Variants of a minibinder designed against bacterial ferredoxin

The starting design is a 92-residue minibinder that lays two helices across a bacterial ferredoxin, meeting mainly its loops and short helices.

Target sequence: MSRLASVPQVYVITDPCVDVKDASCVEVCPVDCIHTSDDDRICYIDPTECTGCNLCLPACPVGAIFVDGGSPSAPAAWTEVNALWFRDPAAARARVDDLAR

Starting design: PPPPTPEEALRNRRDIAREIGRDMRRMIRQEGLELSKRDKRELYAEFGSQNWEILEAFRGPVPLRRLRRFKRIVLASFLAILLRLKAEALAQ

In silico complex, binder last:
Amino acid sequence: MSRLASVPQVYVITDPCVDVKDASCVEVCPVDCIHTSDDDRICYIDPTECTGCNLCLPACPVGAIFVDGGSPSAPAAWTEVNALWFRDPAAARARVDDLAR
Amino acid sequence: PPPPTPEEALRNRRDIAREIGRDMRRMIRQEGLELSKRDKRELYAEFGSQNWEILEAFRGPVPLRRLRRFKRIVLASFLAILLRLKAEALAQ
């Protein structure tokens, strides 16, 4: 039996990614749920698409990726920013600027 | 051989994760499966669930030979899941 059938663990990109944007996480994501643009300072994980496969975590050279609700957990503000980008990229960029200050 | 530096350990970990991702996509293609978006999500969620502890071990400073061993183990797990799904599809 699978341990957690139908309950995906969601991963979140956080502040160590700011102005690093190695983007290896984008390359390794098997469902392509991690995105960024040239105007963005981080990559963002779509929480509605993330499968919890855990490949992005070892791929990040700066340890920016955390499980939502894990120990340590991603800070709530960064969880919100990752989700926001997929609705309103400009608002997410502004929020990143505020959080990185 | 001497242990990797912290920077080498991070690069090795990243490179192995990239290889795993590429190899998984190649395996799907090689098995000739037409997977819906939902089927892919279920496949990768099961993979993550079954391999969670091994992938968490990538967090620490791990020698490259051990990372390569972990890669072989998780890819064998992925193939087993993939072949089970293929067998289920053929049984219909």

Binder helix 1 presents arginines to the target's acidic D22, E27 and D32 and covers nonpolar surface around target L55, P58 and A59. Helix 2 runs past target E49, T51 and N54. All structures and outcomes here are computed rather than measured, so real binding may differ. Each variant carries one mutation and is compared with the parent, meaning the best design so far.

1. Is the Y44L variant worth pursuing for binding? Not for binding, which is predicted to be unchanged. On binder helix 2, Y44 rests against target P30, V31 and T51. Leucine gives up V31 but still meets P30 and T51, which suggests that a smaller nonpolar side chain covers enough of this patch. The parent keeps Y44.

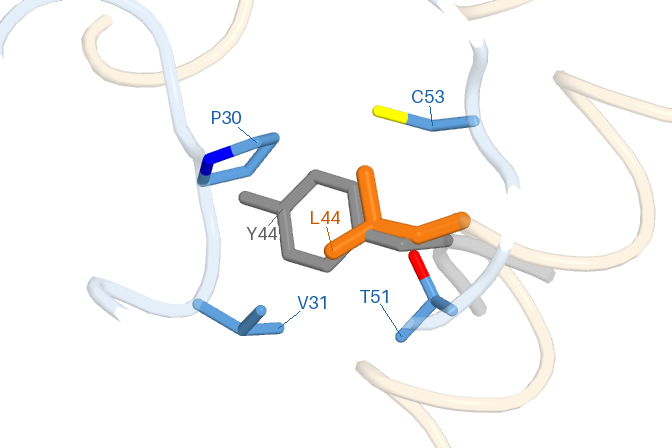
Y44L beside target P30, V31, T51 and C53, with the old side chain gray, the new one orange and target residues blue. The close-ups each come from a single predicted structure, whose polar contacts are dashed; the text goes by what most predictions agree on, which may be fewer bonds.

2. Does the E56S variant lose or gain affinity relative to the parent? Neither gain nor loss is predicted. E56, on binder helix 2, only grazes target N54, whereas serine forms a hydrogen bond to it. Elsewhere, the salt bridge between binder R22 and target E27 disappears. These changes may offset each other, or both may matter little. E56 stays.

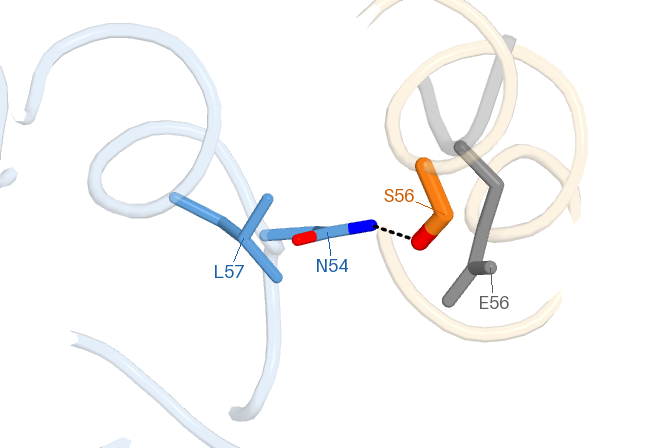
E56S with target N54 and L57.

3. Is the R25K variant a stronger binder than the parent? No, it is modelled as equivalent. R25, on binder helix 1, hydrogen-bonds to the backbone of target E27 and C29 and pairs with target D32. Lysine keeps the charge but makes no lasting contact, and binder A17 loses touch with target A59. These interactions appear dispensable, perhaps because water competes for exposed polar groups. R25 is retained.

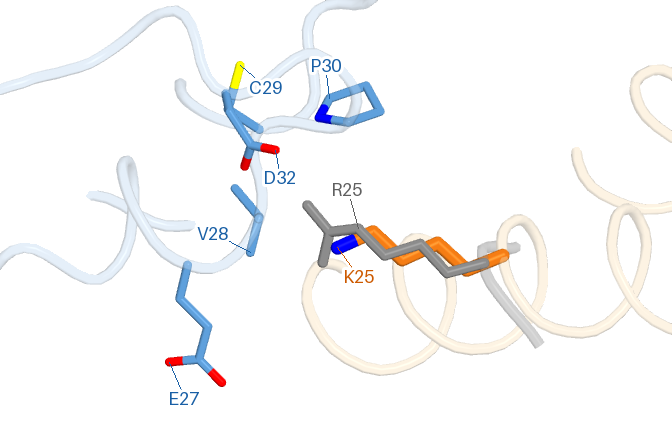
R25K with target E27, V28, C29, P30 and D32.

4. Is the E53D variant worth taking further? Not for its predicted binding, which stays level. Neither glutamate nor the shorter aspartate at this helix 2 position holds a contact with the target. Binder A17 parts from target A59, and binder R22 from target E27, at no evident cost. The mutation is not carried forward.

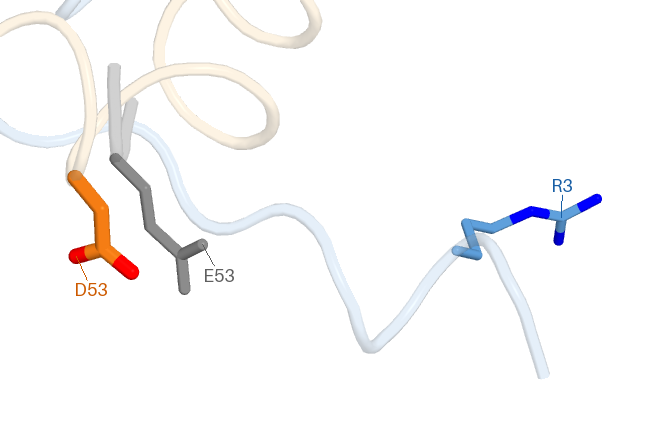
E53D with target R3.

5. Does affinity rise or fall in the W52I variant? It is expected to do neither. W52, on binder helix 2, skims target Q9, Y11 and N54, making little use of its large ring. Isoleucine settles against N54, while the salt bridge from binder R22 to target E27 is lost. Exchanging one hydrophobic group for another seems to offer little at this fairly polar spot, and the parent stands.

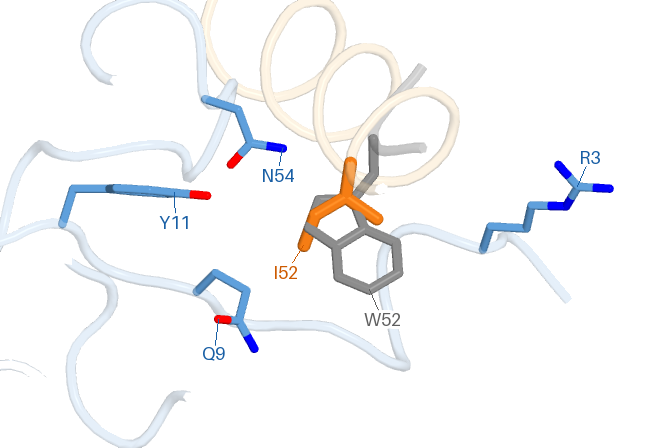
W52I with target R3, Q9, Y11 and N54.

6. Does the S49A variant bind more strongly than the parent? No, the two are predicted to be equivalent. S49, on binder helix 2, has only a glancing contact with target R3, and alanine, lacking the hydroxyl, makes no stable contact. Binder R41 also loses its salt bridge to target E49 without apparent penalty. S49 remains.

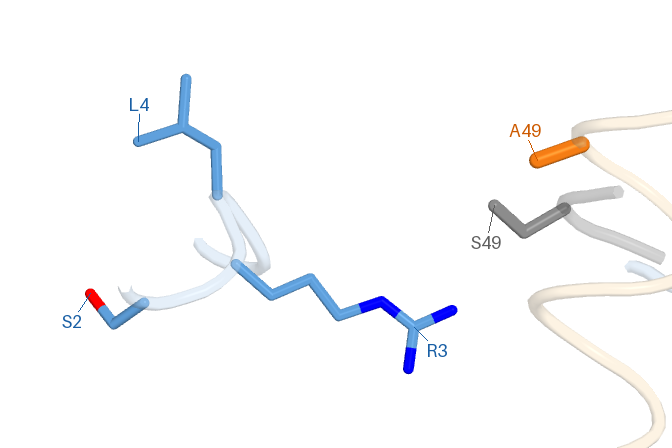
S49A with target S2, R3 and L4.

7. Is the W52R variant worth pursuing for binding? Yes, it is predicted to bind better. Where the binder's tryptophan brushes target Q9, Y11 and N54, arginine lies against Q9 and hydrogen-bonds to it. Binder R59 gains a hydrogen bond to the backbone of target I65, although binder R22 loses its pairing with target E27. A long, flexible, polar side chain plausibly suits this edge of the site better than tryptophan or isoleucine. This variant becomes the parent.

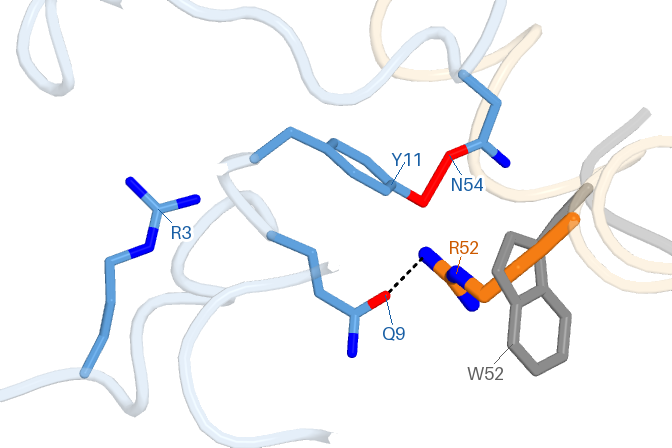
W52R with target R3, Q9, Y11 and N54.

8. Does the R41V variant lose or gain affinity against the new parent? Neither, according to the prediction. In this parent, R41 on helix 2 hydrogen-bonds to the backbone of target T48 and leans on target T51. The much shorter valine only just reaches T51, so the arginine's contacts appear to contribute little overall. The parent keeps R41.

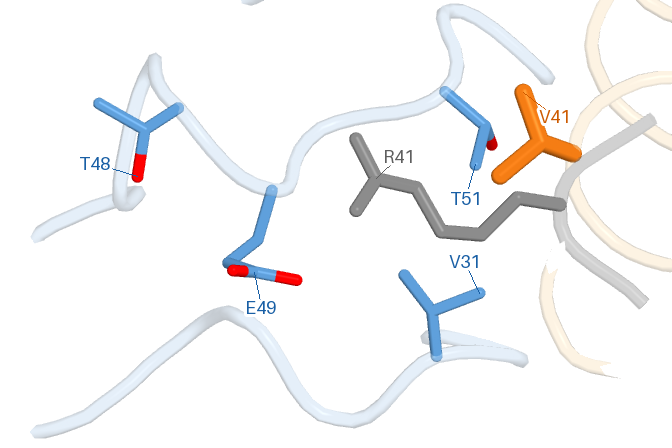
R41V with target V31, T48, E49 and T51.

9. Is the R14N variant a stronger binder than the parent? No, it is predicted to be weaker. R14, on binder helix 1, forms a salt bridge with target D22 and lies along target S24 and A59. Asparagine, short and neutral, retains only A59, and a new contact between binder R18 and target V28 does not make up the difference. The loss of charge and reach is the likely cause. R14 stays.

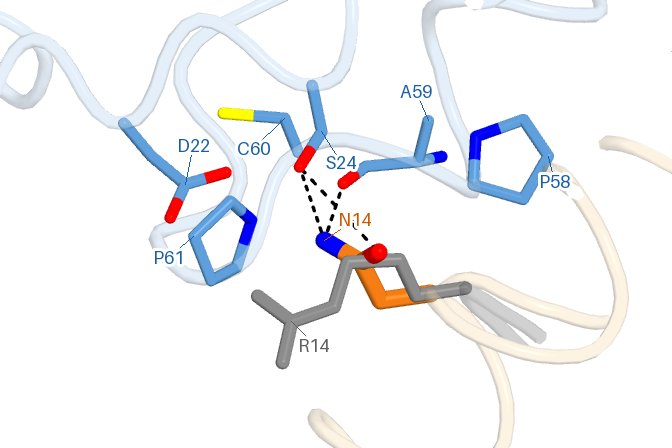
R14N with target D22, S24, P58, A59, C60 and P61.

10. Is the F47L variant worth following up? No, it is expected to bind worse. F47, on binder helix 2, makes only marginal contact with target C53, and leucine makes none that persists. So small a change in contacts does not readily explain the result. The ring may help support the binder's own helices, though that is conjecture. F47 is retained.

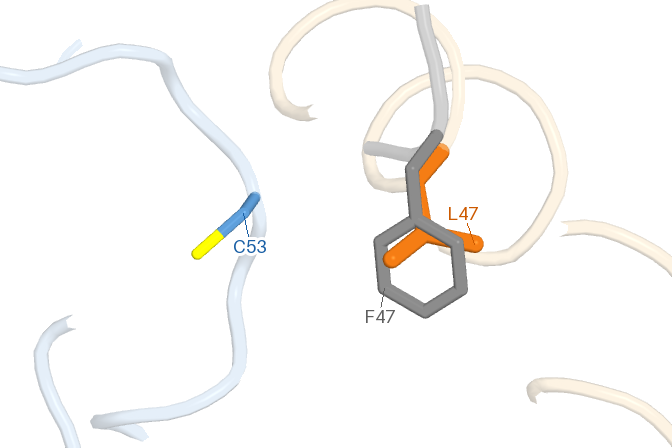
F47L with target C53.

11. Does the G21L variant lose or gain affinity relative to the parent? It gains a great deal of predicted affinity. With no side chain, G21 on binder helix 1 scarcely meets target L55. Leucine extends to target V28 and P30, probably filling an empty space and shielding nonpolar surface from water. It also favors a helix more than glycine does, which may contribute. This variant, carrying W52R and G21L, becomes the parent.

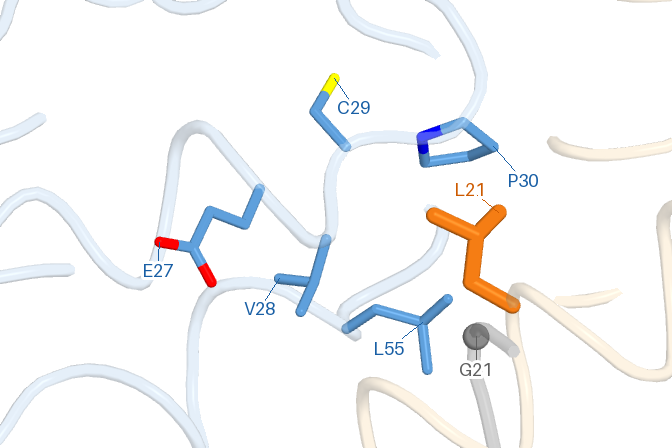
G21L with target E27, V28, C29, P30 and L55.

12. Is the binder's L55F variant stronger than this parent? Yes, it is predicted to bind far more strongly. The leucine on binder helix 2 contacts only target N54, while phenylalanine spans target N54, L55 and P58. Binder M24 now meets target L55, and the backbone of binder G48 hydrogen-bonds to target N54. In exchange, binder K37 loses its salt bridge to target E49, binder R41 its hydrogen bond to target T48, and binder F58 its contact with target P58. The broad ring seems to give a closer nonpolar fit that outweighs these losses. L55F joins the parent.

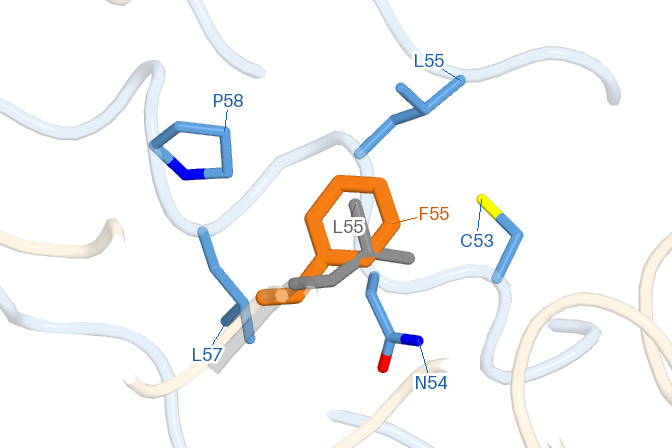
Binder L55F with target C53, N54, L55, L57 and P58.

13. Is the R52Q variant worth pursuing? Not for binding, which is computed to be about the same. Binder R52 touches and hydrogen-bonds to target Q9, whereas glutamine sits loosely near target Q9, Y11, N54 and V67. Binder A17 also slips off target V28. In this parent, then, neither the charge nor the bond to Q9 looks essential, and polarity may be what counts. R52 stays.

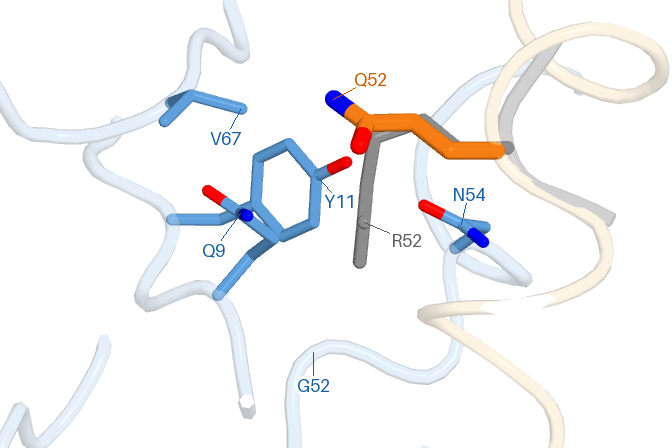
R52Q with target Q9, Y11, G52, N54 and V67.

14. Does affinity go up or down in the R41K variant? The modelled affinity holds steady. Binder R41 now contacts target E49 and T51, with a salt bridge to E49 and a hydrogen bond to its backbone. Lysine preserves the contacts and salt bridge, shifting the hydrogen bond to the backbone of target T48. As with valine, the position appears tolerant. The parent is unchanged.

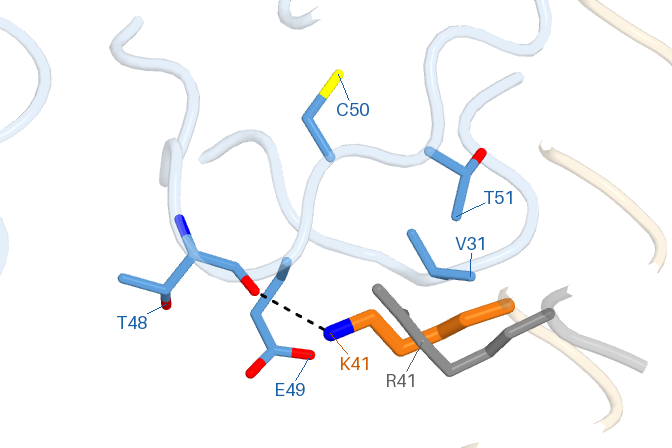
R41K with target V31, T48, E49, C50 and T51.

15. Is the R59M variant a stronger binder than the parent? No, it is expected to be equivalent. R59, in a binder loop, rests on target L57 and hydrogen-bonds to the backbone of target I65. Methionine gives up that bond but touches both target L57 and P58. Binder F58 regains target P58, while binder A17 loses target V28. Added nonpolar contact may balance the missing bond. R59 remains.

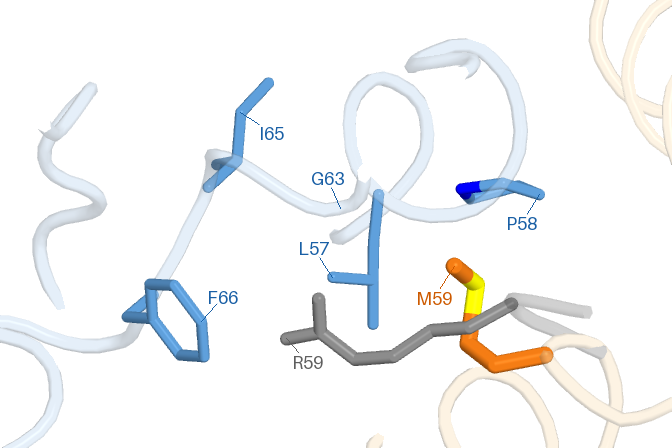
R59M with target L57, P58, G63, I65 and F66.

16. Is Y44L worth pursuing in the current parent? Not for binding, as the prediction is again unchanged. The binder's tyrosine covers target P30, V31 and T51, and leucine this time trades V31 for target C53. The same outcome in two backgrounds suggests that neither the aromatic ring nor its hydroxyl is required. Y44 is kept.

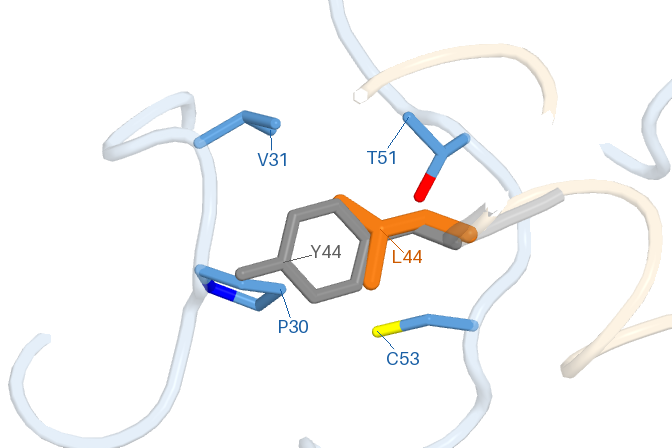
Y44L with target P30, V31, T51 and C53.

17. Does the A17W variant lose or gain affinity relative to the parent? It loses predicted affinity. A17, on binder helix 1, sits against target V28. Tryptophan instead reaches target P58 and A59 and hydrogen-bonds to the backbone of P58, but binder I20 comes off target L55 and binder Y44 off target V31. The bulky ring probably disturbs the seating of the helices, costing more than its own contacts provide. A17 stays.

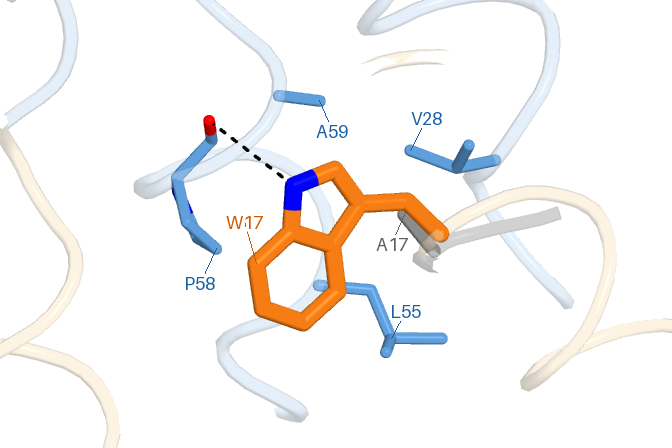
A17W with target V28, L55, P58 and A59.

18. Does the R18S variant bind more tightly than the parent? No, its computed binding is equivalent. R18, on binder helix 1, forms a salt bridge with target E27, while serine merely grazes target V28. Unlike binder R14, this arginine appears replaceable, so a salt bridge alone is a poor guide to a residue's importance. The parent keeps R18.

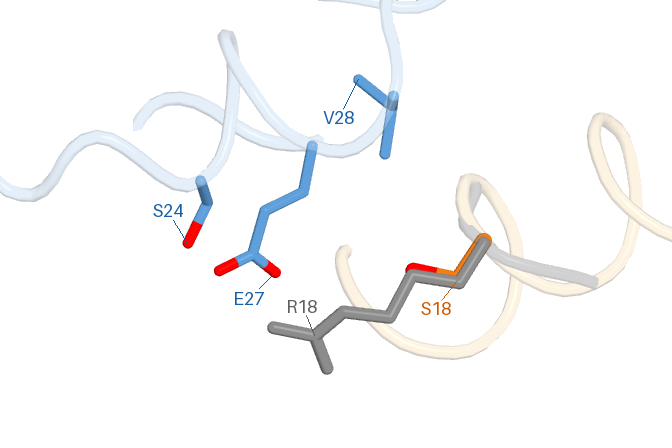
R18S with target S24, E27 and V28.

The best design in the series carries G21L, W52R and L55F. It is predicted to bind far better than the starting design, and its interface is modelled with confidence.

Final design: PPPPTPEEALRNRRDIAREILRDMRRMIRQEGLELSKRDKRELYAEFGSQNREIFEAFRGPVPLRRLRRFKRIVLASFLAILLRLKAEALAQ

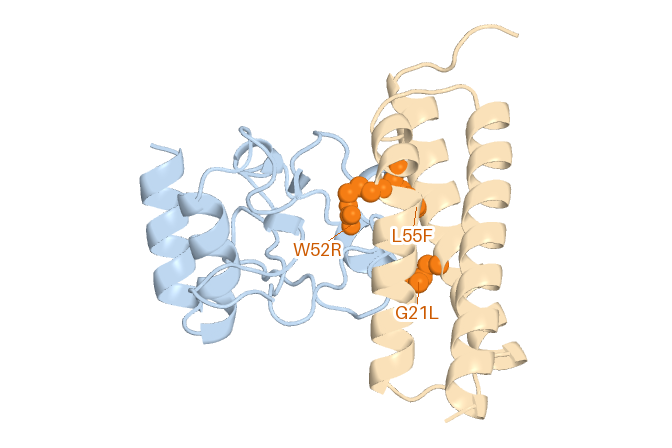
The final complex, with the target pale blue, the binder pale orange and the side chains that differ from the start as orange spheres.

Against this ferredoxin, the predictions chiefly favor good coverage of the nonpolar surface formed by target V28, P30, L55 and P58. Leucine at binder position 21 and phenylalanine at binder position 55 bring the largest predicted gains, with binder I20 and M24 lying alongside on target L55. Binder position 17 does better with a small alanine than with tryptophan.

Around that center, the predictions favor a long, positive side chain at binder position 14 to reach target D22, and a polar one at binder position 52 near target Q9, where arginine and glutamine fare alike. Binder F47 is worth keeping despite its slight contact. Binder position 44 accepts tyrosine or leucine, and positions 18, 25, 41, 49, 53, 56 and 59 each tolerate the replacements tried.

The choices to avoid in the binder, on these predictions, are glycine at 21, leucine in place of phenylalanine at 47 or 55, a bulky ring at 17, a short neutral side chain at 14, and tryptophan or isoleucine at 52. An added hydrogen bond is not by itself a reason to expect tighter binding, especially when it comes at the expense of neighboring nonpolar contacts.